Engineer: The target is a plasmid stabilization system protein from the Patescibacteria group, possibly a single domain of it. The site spans a helical face and neighbouring strands.

Target sequence: MVLSYEVRLTSKCQKNIKKLSRVDLERCLAKIKVLESFSPKTTNVKKLQGIDSKVYRLRIGNIRVIFEVDSTTKIVWILEMGYRGGVYDDL

Starting minibinder: QERVISLDDFLEELAPSFDDERFREALREVLGFSDEEADSMIRRIRESGKDPEAIKELAAELVRRAKEKGASEDNIFRGIFLFIAAILSQ

The predicted pose of the binder on its target:
Amino acid sequence: MVLSYEVRLTSKCQKNIKKLSRVDLERCLAKIKVLESFSPKTTNVKKLQGIDSKVYRLRIGNIRVIFEVDSTTKIVWILEMGYRGGVYDDL
Amino acid sequence: QERVISLDDFLEELAPSFDDERFREALREVLGFSDEEADSMIRRIRESGKDPEAIKELAAELVRRAKEKGASEDNIFRGIFLFIAAILSQ
Repeated sequence: MVLSYEVRLTSKCQKNIKKLSRVDLERCLAKIKVLESFSPKTTNVKKLQGIDSKVYRLRIGNIRVIFEVDSTTKIVWILEMGYRGGVYDDL
Repeated sequence: QERVISLDDFLEELAPSFDDERFREALREVLGFSDEEADSMIRRIRESGKDPEAIKELAAELVRRAKEKGASEDNIFRGIFLFIAAILSQ
């Protein structure tokens, strides 16, 4: 882990994380913290098709997390999260 | 109301809800530790005084022992999160 990103959460994502079950909340936060060491080889992520920005999907069991990587500022923006069947299922 | 915070700040806001009892439960139920192993780990975390090298060694030991007990990758991640929360709650 040579480079570190700062992971940032919007108020919407903070609220969504707090609504998760205890088990899912713990799992979600642990795997989101791993994004501090994001690289193109990070497992369980998929770059979203049809988007020019660095937007990815992270799978955490039945939870999907949509995030954007800004390699210039070294920030990972958590844009959206939810259970499977949510906003980004079709991507 | 469009407040953005870092993950570390968010974890600090949540840390009071992730106390030693929850971490003990995770060590036992999720990672397969005995009562004695869980109690020892919690005591060592508290005695570490947040020394970075002691914390690093404890985290590595947590992962190693969980793997020896056959914990799944997902459960190991849960354990790591609760370990971080336990440290942040000090």

Analyst: None of these binders was made or assayed, so every structure and outcome is computed.

Engineer: Round one changes the binder by Phe10Arg/Arg22Gln. What happens?

Analyst: Binder Phe10, in helix 1, lies against target Leu9, Gln14, Ile17, Lys18 and Leu29. Binder Arg22, in helix 2, salt-bridges target Glu26 but sits beside the target's own Arg22. Predicted affinity decreases, and no reliable binding arrangement emerges. Burying a charge is probably costly, though either mutation could be responsible.

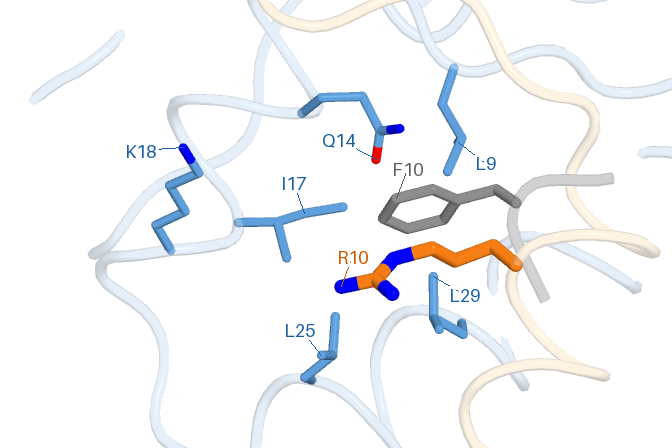
Phe10Arg near target Leu9, Ile17 and Leu29, with the old side chain gray, the new one orange and target residues blue. Only one of the repeated predictions is pictured each time, with dashes for its possible hydrogen bonds; the description keeps to bonds found in a majority of the models.

Engineer: What about Glu25Ala/Ile84Leu?

Analyst: Binder Glu25, in helix 2, has no lasting target contact, while Ile84, in helix 5, rests on target Lys33. The pair is predicted to be tolerated but is not kept. Neither replacement holds a contact, suggesting that this packing is dispensable.

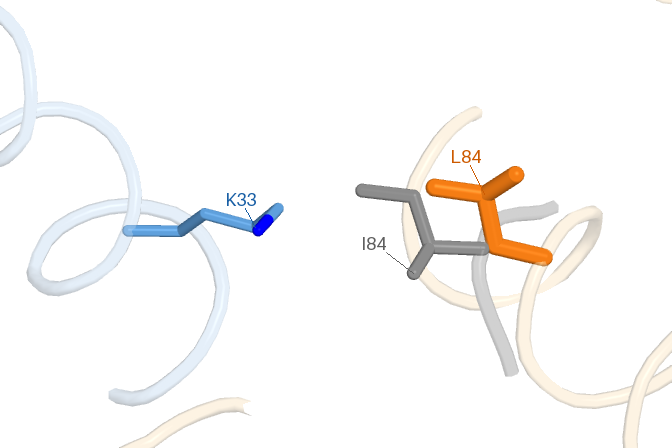
Ile84Leu beside target Lys33.

Engineer: And Ser6Leu/Arg22Ala?

Analyst: Ser6, in the binder's opening loop, touches target Glu6, and binder Arg22 pairs with target Glu26. This scores below the start, leaving the binder's placement uncertain. Alanine cannot form that salt bridge, which may contribute.

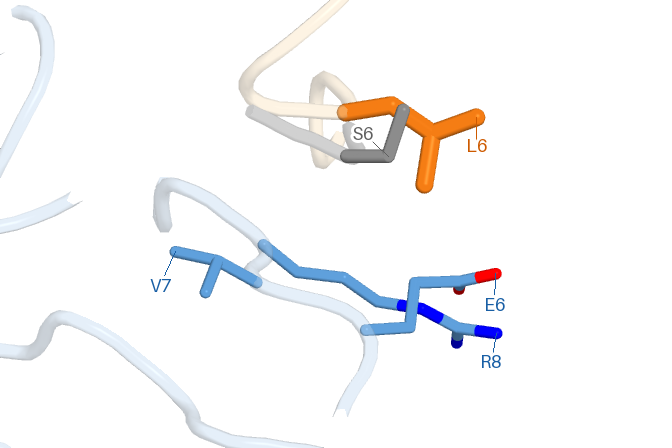
Ser6Leu with target Glu6, Val7 and Arg8.

Engineer: How does Phe77Leu fare alone?

Analyst: This helix 5 ring covers target Lys31 and Val34. Predicted affinity is essentially unchanged, so the starting design stays. Leucine still reaches target Lys31, and the ring seems unnecessary.

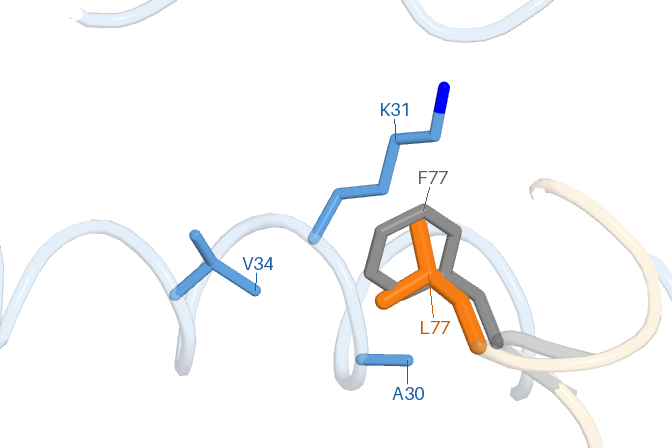
Phe77Leu near target Ala30, Lys31 and Val34.

Engineer: What does Leu7Glu/Phe10Glu do?

Analyst: Binder Leu7, in helix 1, shares a backbone hydrogen bond with target Val7 and nestles among target Val7, Leu9, Ile32 and Lys33. Binder Phe10 covers the adjoining patch. The result is a predicted loss, with no dependable pose. Two carboxylates would probably shed water here with little compensation.

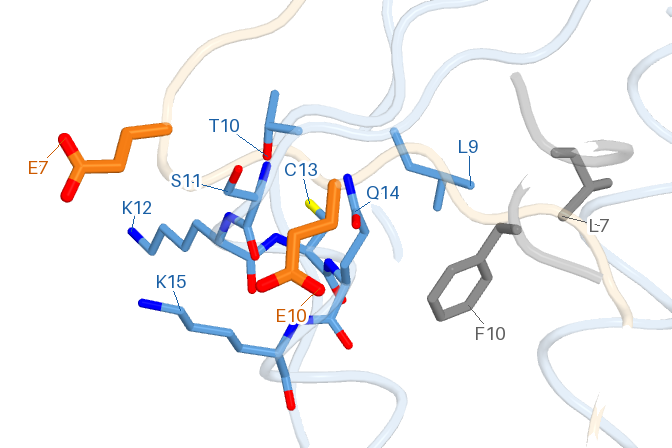
Leu7Glu/Phe10Glu overlaid on the earlier design's pose, with target Leu9 through Lys15.

Engineer: Next is Asn75Asp/Arg78Tyr, in helix 5.

Analyst: Binder Asn75 has no steady partner, while Arg78 salt-bridges target Glu26 and leans on target Arg27. Predicted affinity increases, making this the best design so far. Asp75 now salt-bridges target Arg27, and Tyr78 hydrogen-bonds to target Glu26 while touching both. Removing a positive charge and adding a negative one plausibly suits that arginine, though the contributions cannot be separated.

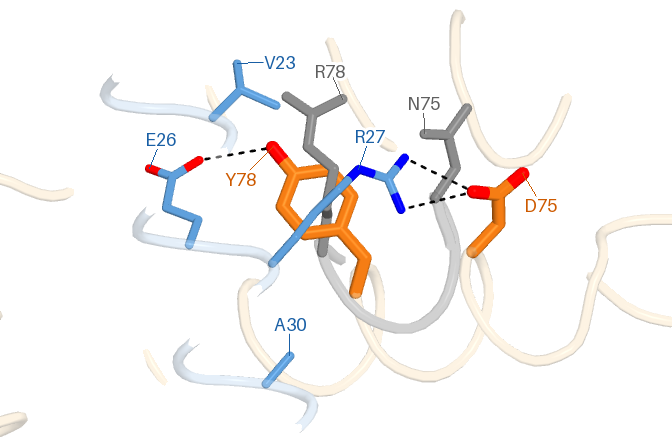
Asn75Asp/Arg78Tyr with target Val23, Glu26, Arg27 and Ala30.

Engineer: On that design, what about Arg22Gln alone?

Analyst: The binder's arginine still pairs with target Glu26, close to target Arg22. Predicted affinity decreases sharply, and the complex becomes uncertain. The interaction with the glutamate apparently outweighs the nearby repulsion, and glutamine seems a poor substitute.

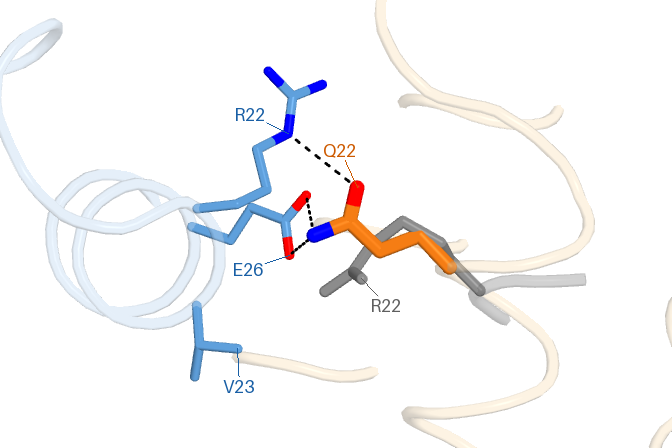
Arg22Gln facing target Arg22, Val23 and Glu26.

Engineer: And Arg22Glu/Asp74Asn?

Analyst: Both original residues form salt bridges, binder Arg22 to target Glu26 and Asp74, in helix 5, to target Lys31. The pair is predicted to be damaging, with no trustworthy placement. Glutamate may repel target Glu26, and asparagine gives up the charge that attracts the lysine.

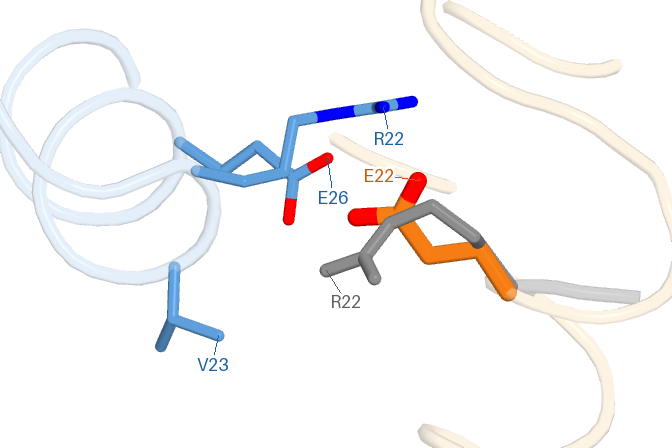
Arg22Glu superimposed on the earlier design's pose, near target Arg22, Val23 and Glu26.

Engineer: What comes of Arg3Leu/Leu7Gln?

Analyst: Arg3, in the binder's opening loop, makes backbone hydrogen bonds with target Ser11 and Gln14. Binder Leu7 sits among target Val7, Leu9, Ile32 and Lys33. There is a large predicted loss and no settled pose. A polar amide probably suits that greasy patch poorly, although Arg3Leu may share the blame.

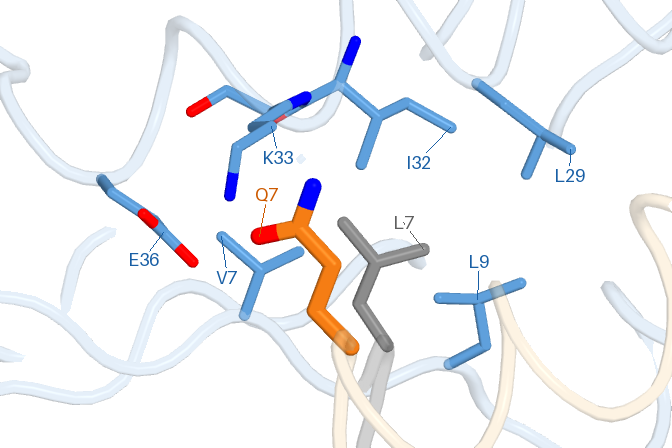
Leu7Gln among target Val7, Leu9, Ile32 and Lys33.

Engineer: How about Phe10Lys/Phe81Leu?

Analyst: Binder Phe10 contacts target Leu9, Ile17, Lys18 and Leu29, while Phe81, in helix 5, meets target Glu26, Leu29 and Ala30. This scores far below the best design so far and cannot be placed confidently. Every charged replacement of Phe10 accompanies a loss, suggesting a hydrophobic preference, but none occurs alone.

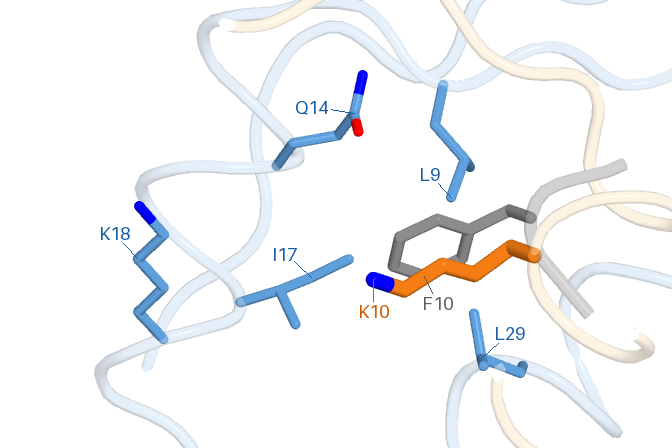
Phe10Lys against target Leu9, Ile17, Lys18 and Leu29.

Engineer: The next round combines Val4Thr/Phe77Leu.

Analyst: Val4, in the binder's opening loop, rests on target Arg8 and Trp77, and binder Phe77 now touches only target Val34. This brings a predicted gain, and both mutations carry forward. Thr4 keeps the tryptophan contact and hydrogen-bonds to target Arg8. Leu77 touches target Lys31 and Val34, while binder Arg3 loses its backbone pairing with target Ser11. The new hydroxyl may explain the gain, since Phe77Leu alone is neutral, though in a different background.

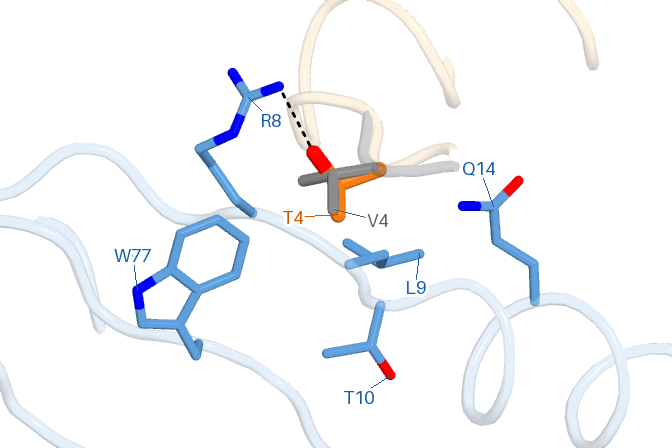
Val4Thr beside target Arg8 and Trp77.

Engineer: What follows from Arg22His/Phe81Ile?

Analyst: Binder Arg22 bridges to target Glu26 near the like-charged target Arg22, and binder Phe81 covers target Glu26, Leu29 and Ala30. Predicted affinity increases greatly, and both are kept. His22 touches and hydrogen-bonds to target Arg22 and Glu26, while Ile81 sits on target Leu29 and Ala30. Binder Arg3 regains its backbone pairing, and binder Ile84 meets target Lys33. Mostly neutral histidine may preserve bonding without repulsion, with a shape glutamine lacks, and isoleucine may fit better.

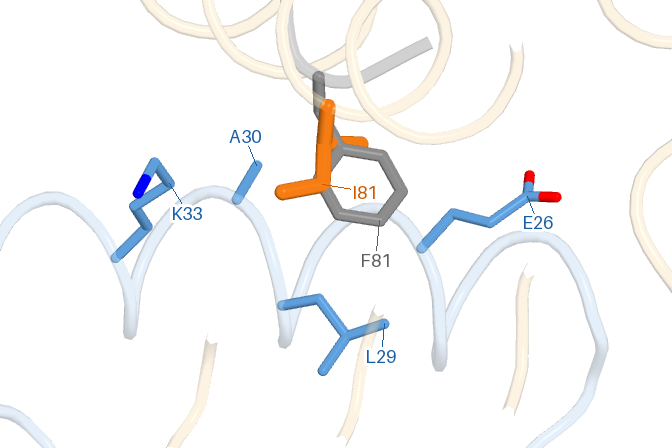
Phe81Ile with target Glu26, Leu29, Ala30 and Lys33.

Engineer: And Lys67Arg/Ile81Phe?

Analyst: Binder Lys67, in helix 4, has no stable target contact, and Ile81 lies on target Leu29 and Ala30. The pair is predicted to be strongly damaging. Arg67 also lacks a partner, while Phe81 adds target Glu26, and binder Arg3 and Leu77 gain contacts. Those additions do not explain the loss, but position 81, being at the interface, is the likelier cause.

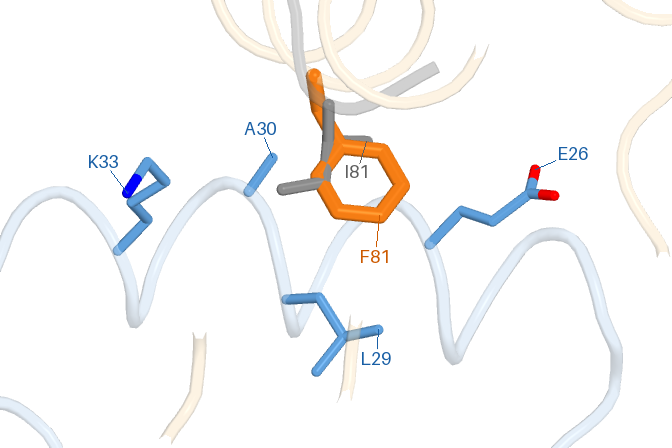
Ile81Phe with target Glu26, Leu29, Ala30 and Lys33.

Engineer: What does Glu2Pro do?

Analyst: This residue in the binder's opening loop only grazes target Ser11. The variant scores level with the best design so far and is not adopted. Proline makes equally faint contact, so the position seems peripheral.

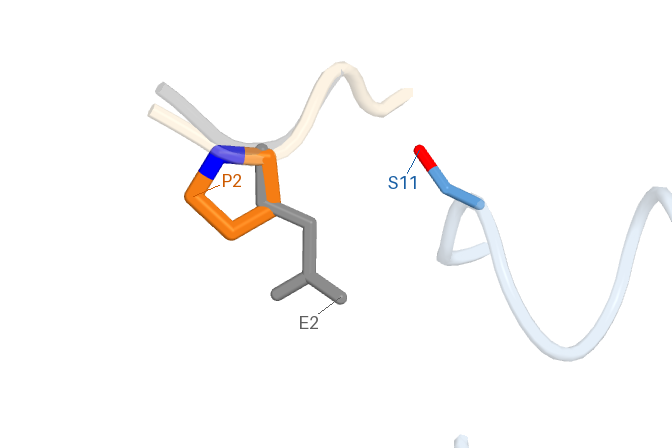
Glu2Pro near target Ser11.

Engineer: How does Asp19Asn/Val30Met fare?

Analyst: Binder Asp19, in a loop, brushes target Arg22, and Val30, in helix 2, just reaches target Arg27. Predicted affinity decreases steeply. Asn19 remains marginal, Met30 has no steady contact, and binder Leu14 gains packing on target Leu25. The contacts offer no clear explanation.

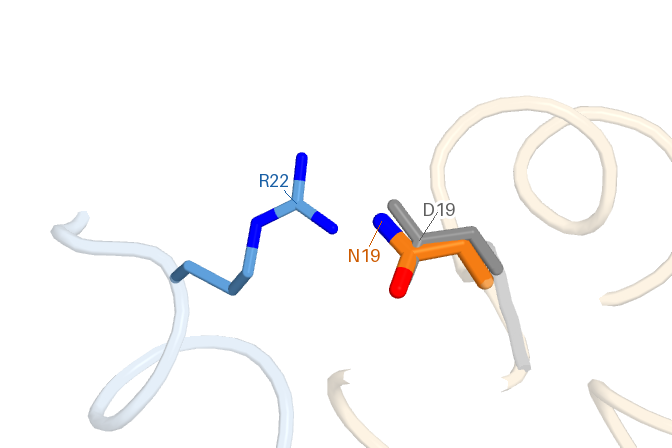
Asp19Asn beside target Arg22.

Engineer: And Leu14Tyr?

Analyst: This helix 1 leucine only skims target Leu25 and Leu29. The mutation is predicted to be advantageous and is kept. Tyr14 lies against target Glu26 and hydrogen-bonds to it. Binder Ile5 picks up packing on target Leu9 as binder Leu7 loses it, and binder Phe18 leaves target Glu26. Tyrosine's reach and hydroxyl probably account for the gain.

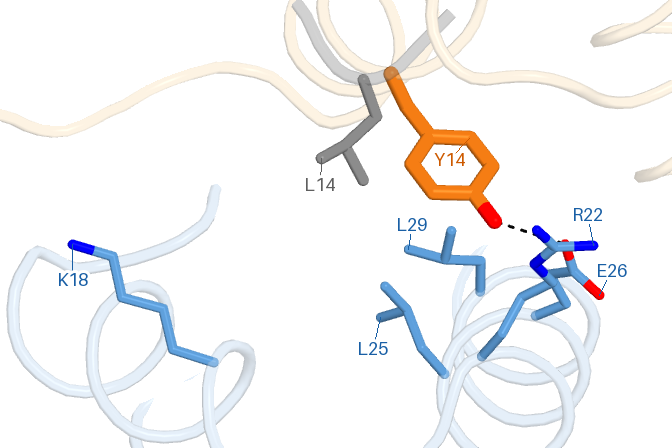
Leu14Tyr near target Leu25, Glu26 and Leu29.

Engineer: Which design is best overall?

Analyst: The one carrying Val4Thr/Leu14Tyr/Arg22His/Asn75Asp/Phe77Leu/Arg78Tyr/Phe81Ile. It scores far above the start and has a confidently predicted interface.

Final sequence: QERTISLDDFLEEYAPSFDDEHFREALREVLGFSDEEADSMIRRIRESGKDPEAIKELAAELVRRAKEKGASEDDILYGIILFIAAILSQ

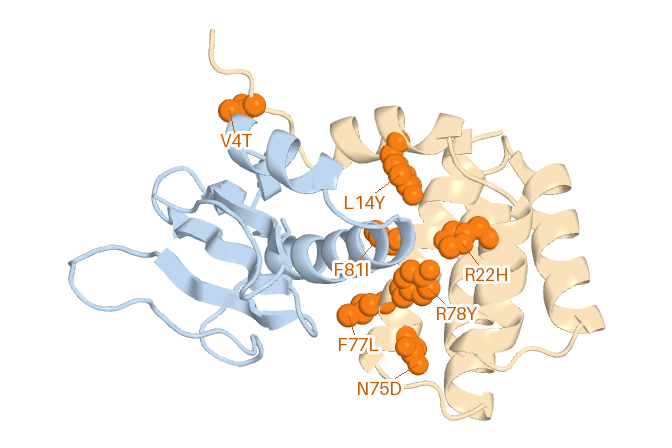
The final complex, with the target pale blue, the binder pale orange and side chains that differ from the start as orange spheres.

Engineer: What does this target want from a binder?

Analyst: The predictions favor backbone pairing from binder Arg3, Ile5 and Leu7 to target Ser11, Leu9 and Val7, with a small hydroxyl side chain at binder position 4 for target Arg8. They favor hydrophobic residues at binder positions 7 and 10, and apparently isoleucine over phenylalanine at 81.

On the helical face, they favor surrounding target Glu26 with hydrogen-bonding rings, here binder Tyr14, His22 and Tyr78. Binder Asp8, Asp74 and Asp75 supply acidic partners for target Lys33, Lys31 and Arg27, respectively.

They disfavor glutamine at binder position 22 and, on the evidence of paired mutations only, alanine or glutamate there and charged or polar side chains at 7 and 10.